# Antibody Fv mutations against a DUF1876 domain-containing protein

The target was a DUF1876 domain-containing protein: MREWTVRVSIYESGDDTHAQAVLLGDSPQHLKAEGDSHRAPDDPVVPEIGDEVAAGRALRHLAERLLVTADDDIAAVTGEDAHVRRS

The starting Fv, with heavy (HC) and light (LC) chains each numbered sequentially: VH: QVQLVQSGAEVKKPGASVKVSCKASGYTFDFNEINWVRQAPGQGLEWMGWIIIGDGETNYAQKVQGRVTMTADTSTSTAYMDLRSLRSDDTAVYYCARESFNDDGVSVNGMAVWGQGTTVTVSS VL: DIVMTQTPLSLSVTPGQPASISCKSSQSLRDEYGITVLYWYLQKPGQPPQLLIYEASNRFSGVPDRFSGSGSGTDFTLKISRVEAEDVGIYYCMQARQYPFTFGQGTKVEIK

Co-folded model of the target and the binder:
Amino acid sequence: MREWTVRVSIYESGDDTHAQAVLLGDSPQHLKAEGDSHRAPDDPVVPEIGDEVAAGRALRHLAERLLVTADDDIAAVTGEDAHVRRS
Amino acid sequence: QVQLVQSGAEVKKPGASVKVSCKASGYTFDFNEINWVRQAPGQGLEWMGWIIIGDGETNYAQKVQGRVTMTADTSTSTAYMDLRSLRSDDTAVYYCARESFNDDGVSVNGMAVWGQGTTVTVSS
Amino acid sequence: DIVMTQTPLSLSVTPGQPASISCKSSQSLRDEYGITVLYWYLQKPGQPPQLLIYEASNRFSGVPDRFSGSGSGTDFTLKISRVEAEDVGIYYCMQARQYPFTFGQGTKVEIK
């Protein structure tokens, strides 16, 4: 079994919420993604909605980055010769 | 827009200490890493270490291990590099630098944003 | 420490002609996520370094498309398809695969 940990941090400032999702690991540099939300003028002030939107966006961007990484890994495992000839 | 503004030039004698500040403006003084990189006159770039702002963890290059302390003050969005027991070969321009994010919201982990540099001269 | 070796150390280019810079690492720069942790920086005269290429092949925002990075494992190349006067400076490759992060020696690019 392998376990991955993602840390999501949320910052609120005025009508804006910023979130950062970090995939924790052993290498010095981590995969990171961010998401933002802005409260609409007519919306009530409910901080949890901004938090959910910003965090959800950050996590979605991180998930998309992992899928790109998996595509790159598949290309590397099939070898340059096999991958180049796939057409 | 994220900017890094560093403190002014310093002239020091051997054995003294120097503390360089790096003030971040703009959005994201959060889980970013602040790198410190120096460049001796006419020489290449040398990574000194970094601090991870969110948890305060540091990693220092072995060459400066034991003489350097990197800190951050989140209330002022300022990182600091304190180099002690200065020697003449510490004469260099000192840069702070951090990552950025691309349009897709994914981190560019390279040093995308650089301070203007702080010249530290160590001479008797 | 991972040693980063750049060649050539100096390059004089006729405007409009291509340039190519090699960077070799002493160990693979591929991490546990399959990312190649290799970066290219340009330091123009009198300026701080600026990021050109991240993760071996990705252009940073605002970098002209005449710049391209390629390579894998231990062998990397930065190419400039048509050198312009504003491209003058010193180019550095850097690895962040393991501590300490290390740069190549730099390649000075000049216009002749």

Every structure and binding outcome here came from computation rather than experiment.

## Step 1: HC W50R + LC Y33I

HC W50 lay against the target's P28 and Q29 (residues without a chain label are the target's). LC Y33 covered W4, L23 and L31 and hydrogen-bonded to the L24 backbone. Replacing both left predicted binding about the same, so the starting Fv remained the working design.

The arginine hydrogen-bonded to Q29 and the P28 backbone, while the isoleucine kept only W4 and L23. Both mutations may have been tolerated, or their effects may have cancelled.

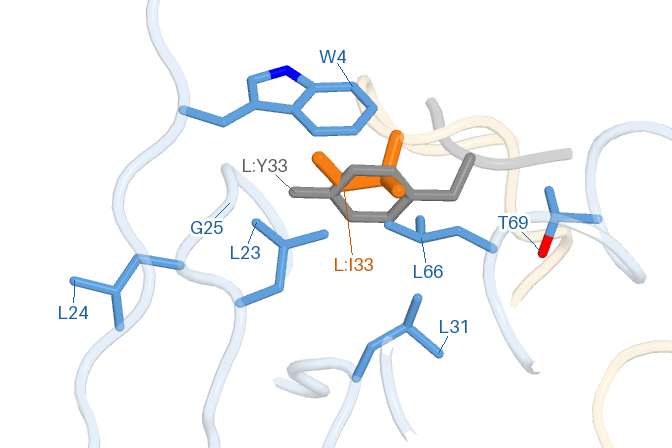
LC Y33I near W4, L23 and L31, with the old side chain gray, the new one orange and target residues blue. Dashes in these pictures mark polar contacts in a single prediction; the text goes by what most predictions agree on, which may be fewer bonds.

## Step 2: LC Y99Q

In CDR-L3, the ring of LC Y99 rested on P28. Glutamine brought a predicted loss and was dropped. It still reached P28, but several neighbouring contacts disappeared, including that of HC W50 with Q29. Aromatic faces pair well with proline rings, and a flexible amide was probably a poor substitute.

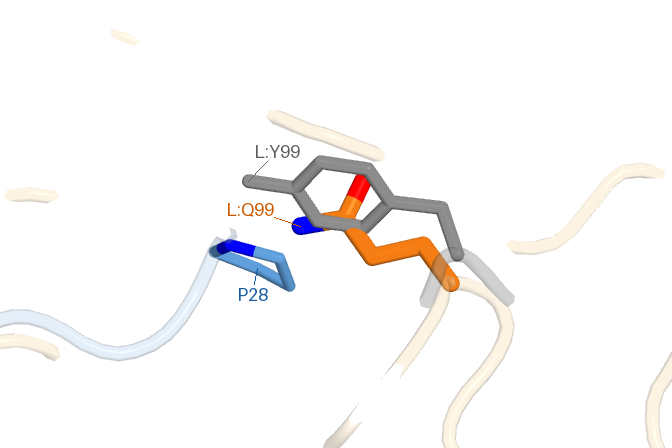
LC Y99Q beside the target's P28.

## Step 3: HC E33D

This mutation shortened the CDR-H1 acid that formed a salt bridge with K32. The prediction hardly moved, and glutamate stayed. Aspartate made the same bridge, suggesting that the exact reach mattered little.

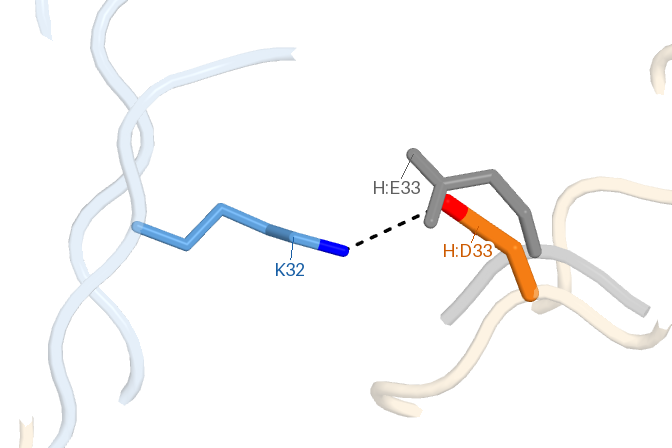
HC E33D with the target's K32.

## Step 4: HC F101R + HC S107R

Two CDR-H3 residues became arginine. HC F101 had spread across Q20, K32, A33 and E34 on the target's strands, and HC S107 had paired backbone to backbone with K32. The result was a large predicted loss, and neither was kept.

Both arginines formed salt bridges with E34, and HC R101 with D36 too, but the broad aromatic contact and the K32 backbone pairing were gone. Exposed ion pairs probably could not repay that, though the cost could not be assigned to either mutation alone.

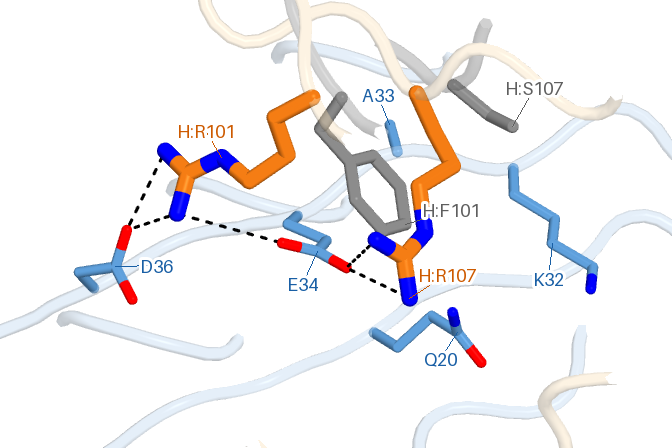
HC F101R + HC S107R among Q20, K32, A33, E34 and D36.

## Step 5: HC G105P

HC G105, in CDR-H3, shared a main-chain hydrogen bond with E34. A predicted loss followed the change to proline, so glycine remained. The proline touched H61, but the E34 bond vanished. With a constrained backbone and no amide hydrogen, proline likely could not pair with the strand.

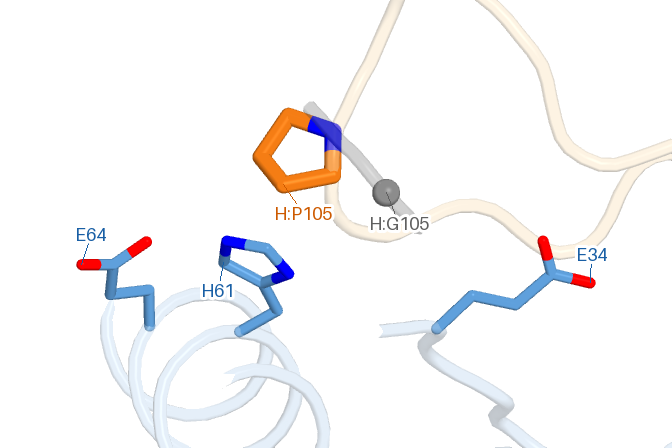
HC G105P near E34, H61 and E64.

## Step 6: LC D31E + LC Y33S

In CDR-L1, LC D31 only grazed S27, while LC Y33 occupied the hydrophobic patch of W4, L23 and L31. Lengthening the acid and shrinking the tyrosine gave a predicted loss, and the pair was discarded.

LC E31 hydrogen-bonded to S27 as LC E32 lost its own bonds there, and the serine touched only L23. Since isoleucine had retained W4 in step 1, too little hydrophobic bulk was a plausible cause, although neither step isolated that position.

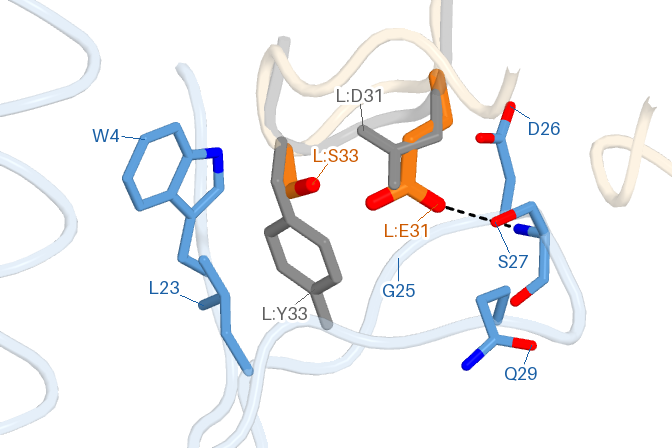
LC D31E + LC Y33S near W4, L23, D26 and S27, with the old binder laid onto the new pose.

## Step 7: HC Y27S

HC Y27, in CDR-H1, had no consistent contact with the target. Serine was neutral in the prediction and was not adopted. It found no steady partner either, which probably explained the indifference.

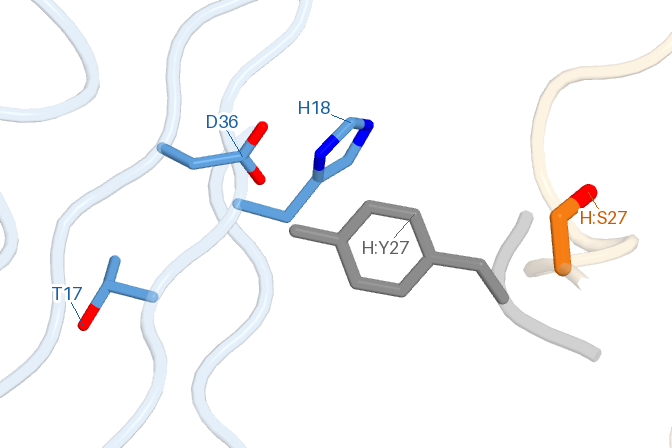
HC Y27S with the target's T17, H18 and D36.

## Step 8: HC S107N

HC S107 sat against K32, their backbones hydrogen-bonded. Asparagine produced a predicted gain and entered the working design.

It preserved the pairing, added side-chain hydrogen bonds to the backbones of H30 and K32, and leaned on L31. Nearby, Q29 exchanged LC Y39 for LC V37 as a partner. A short amide can both donate and accept hydrogen bonds, which likely suited this exposed main chain.

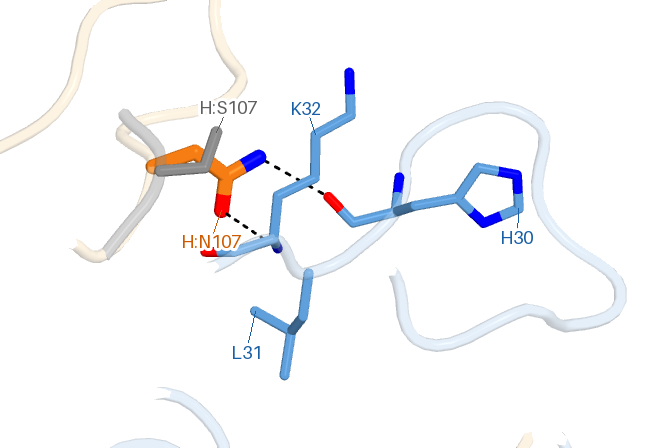
HC S107N alongside H30, L31 and K32.

## Step 9: HC E99F

At the base of CDR-H3, HC E99 lay along K32 and formed a salt bridge with it. Phenylalanine caused a large predicted loss and was rejected. The ring met Q29 instead, and HC F101 also lost contact with K32. The acid had probably both balanced the lysine's charge and positioned it for its neighbours.

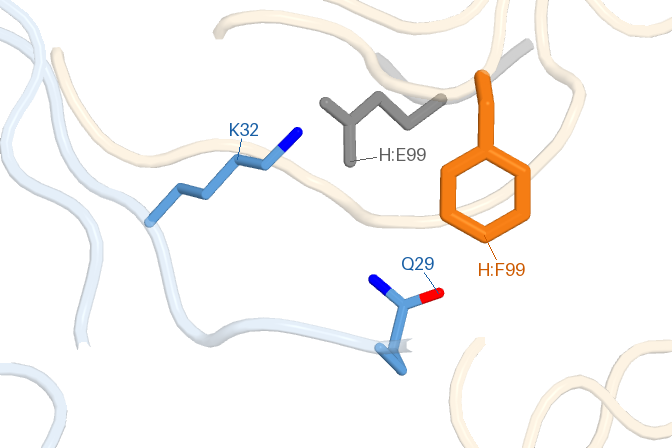
HC E99F near Q29 and K32.

## Step 10: HC D55V

HC D55, in CDR-H2, had begun with a salt bridge to R7 but by now only brushed it. With valine, predicted binding was essentially unchanged, and aspartate was retained. Valine made equally little contact, so the position seemed peripheral.

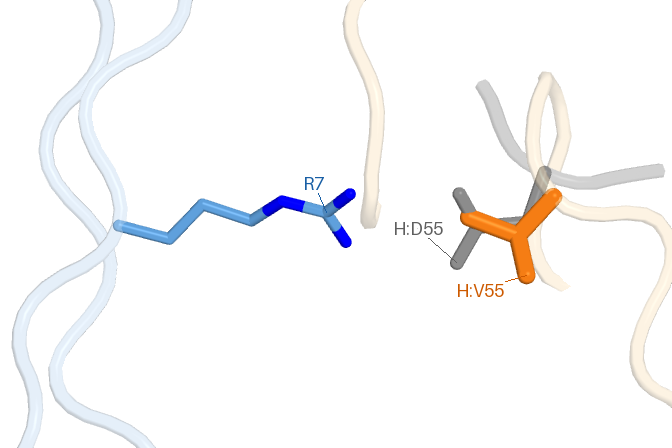
HC D55V beside the target's R7.

## Step 11: HC N107Y

Tyrosine replaced the asparagine that held the H30 and K32 backbones and touched L31. This was a predicted loss, leaving the working design as it was. Main-chain pairing with K32 survived, and contacts with A33 and R65 appeared, but these apparently did not make up for the amide's hydrogen bonds and the L31 contact.

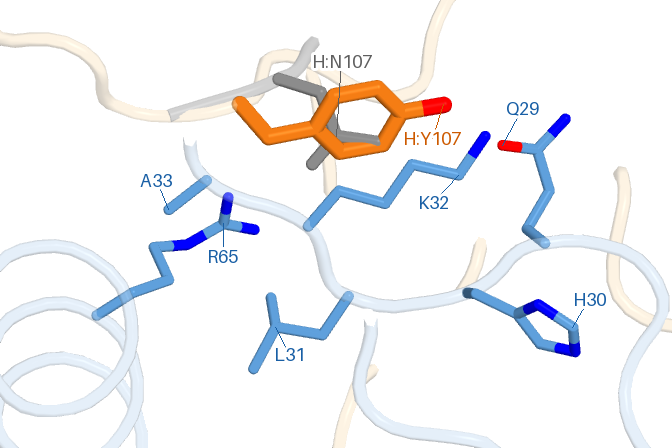
HC N107Y among H30, L31, K32, A33 and R65.

## Step 12: LC A96P

LC A96, in CDR-L3, touched Q29 and hydrogen-bonded through its backbone to S27. Proline registered as neither a predicted gain nor a loss, and was not carried forward. It kept Q29 but gave up S27, perhaps offset by a new bond from the HC G110 backbone to Q29.

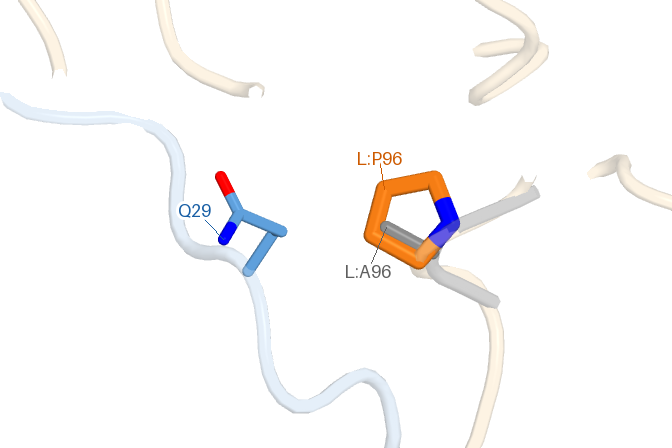
LC A96P next to Q29.

## Step 13: HC N107E

Here the amide bound to the H30 and K32 backbones became a longer, charged side chain. The predicted loss was large, and asparagine stayed.

Glutamate kept the main-chain pairing and even formed a salt bridge with K32, but lost L31 and the side-chain bonds to the backbone. A carboxylate cannot donate to backbone carbonyls, and with HC E33 and HC E99 already around K32, a third acid may have crowded the site with charge.

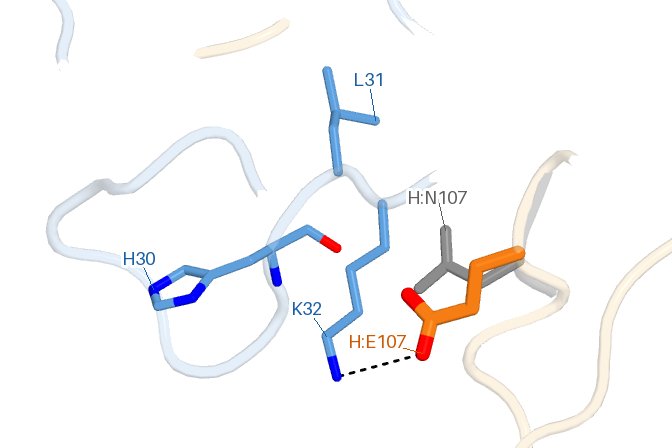
HC N107E alongside H30, L31 and K32.

## Step 14: HC N109G

HC N109, in CDR-H3, contacted Q29 and hydrogen-bonded to both it and the H30 backbone. Removing the side chain yielded a predicted gain, and glycine joined the working design.

Glycine itself scarcely reached Q29, which now hydrogen-bonded to HC E99 and the HC G110 backbone. Extra room or flexibility may have let Q29 settle better, though the contacts alone did not clearly explain the gain.

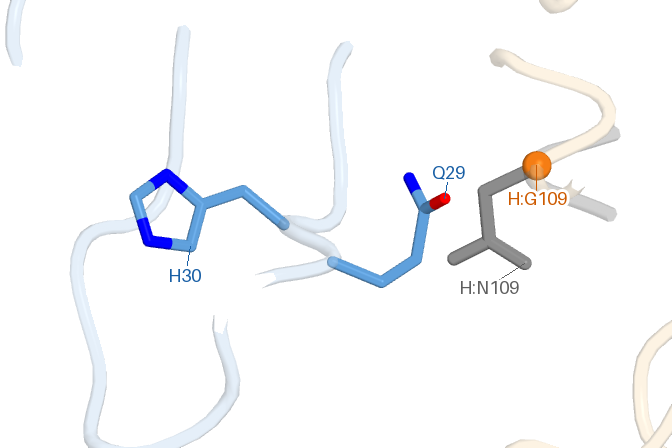
HC N109G near Q29 and H30.

## Step 15: HC F31M + LC G34T

HC F31, in CDR-H1, by now lay across S9, Y11, H18 and Q20 on the strands. LC G34, in CDR-L1, hardly reached the helical residues T69 and D73. Together the mutations gave a predicted gain, and both were kept.

Methionine held the same partners and added I10 and a backbone hydrogen bond to Q20, while threonine met D73 and hydrogen-bonded to it. A flexible side chain fitting the sheet, a hydroxyl suiting the acid, or both could have been responsible.

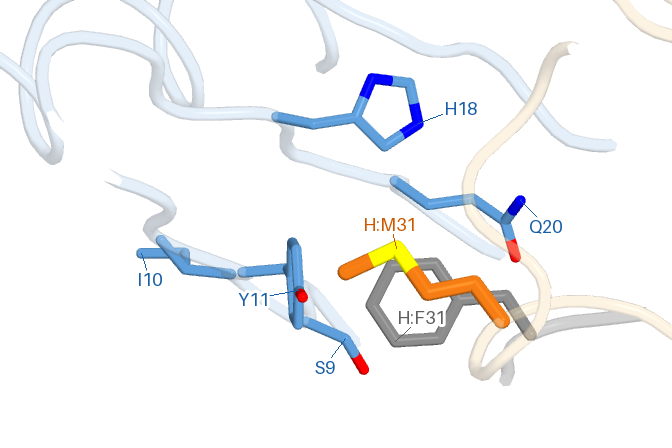
HC F31M with S9, I10, Y11, H18 and Q20.

## Step 16: HC T28M

HC T28, in CDR-H1, rested against H18. Methionine made no appreciable difference to the prediction, so threonine remained. The longer side chain also reached Y11, but that extra contact apparently added little.

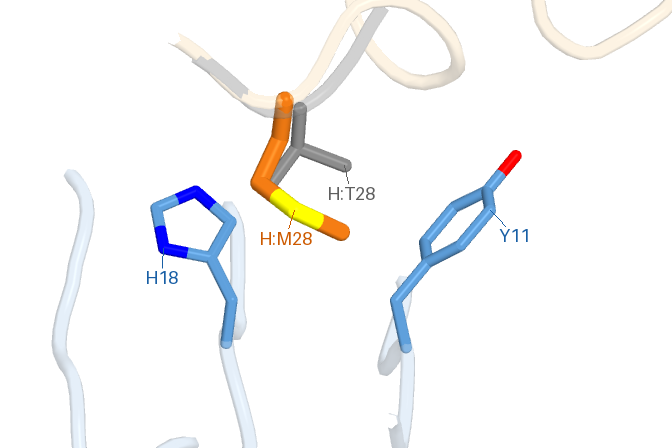
HC T28M beside Y11 and H18.

## HC F31M + HC S107N + HC N109G + LC G34T

The best design carried these four mutations, with a large predicted gain over the start and a confidently modelled interface.

Its sequence was: VH: QVQLVQSGAEVKKPGASVKVSCKASGYTFDMNEINWVRQAPGQGLEWMGWIIIGDGETNYAQKVQGRVTMTADTSTSTAYMDLRSLRSDDTAVYYCARESFNDDGVNVGGMAVWGQGTTVTVSS VL: DIVMTQTPLSLSVTPGQPASISCKSSQSLRDEYTITVLYWYLQKPGQPPQLLIYEASNRFSGVPDRFSGSGSGTDFTLKISRVEAEDVGIYYCMQARQYPFTFGQGTKVEIK

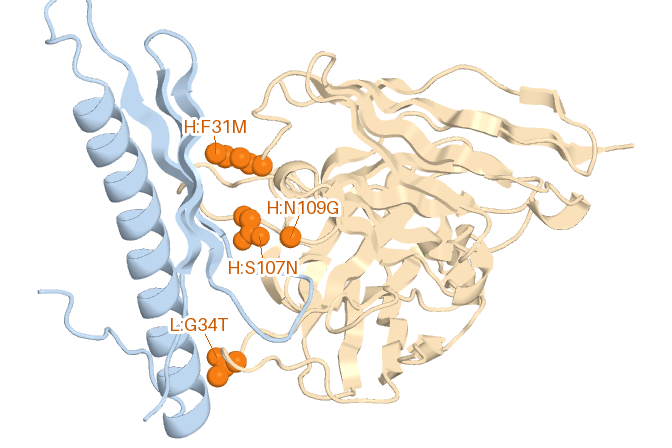
The whole final complex, with the target pale blue, the binder pale orange and the mutated side chains as orange spheres.

## What the target wanted from a binder

The predictions favored a CDR-H3 that followed the target's backbone from H30 to E34, with glycine at HC 105, asparagine at HC 107 and glycine at HC 109. Around K32 they favored an acid at HC 99, accepted either acid at HC 33, and probably preferred the ring of HC F101. P28 was better served by tyrosine than glutamine at LC 99, and the W4 and L23 patch seemed to want hydrophobic bulk at LC 33. Methionine at HC 31 against the sheet and threonine at LC 34 beside D73 were favored as a pair.

They disfavored proline at HC 105, phenylalanine at HC 99, and bulky or charged residues at HC 107. New salt bridges did not rescue predicted binding when hydrogen bonds to the target's backbone and close packing were given up.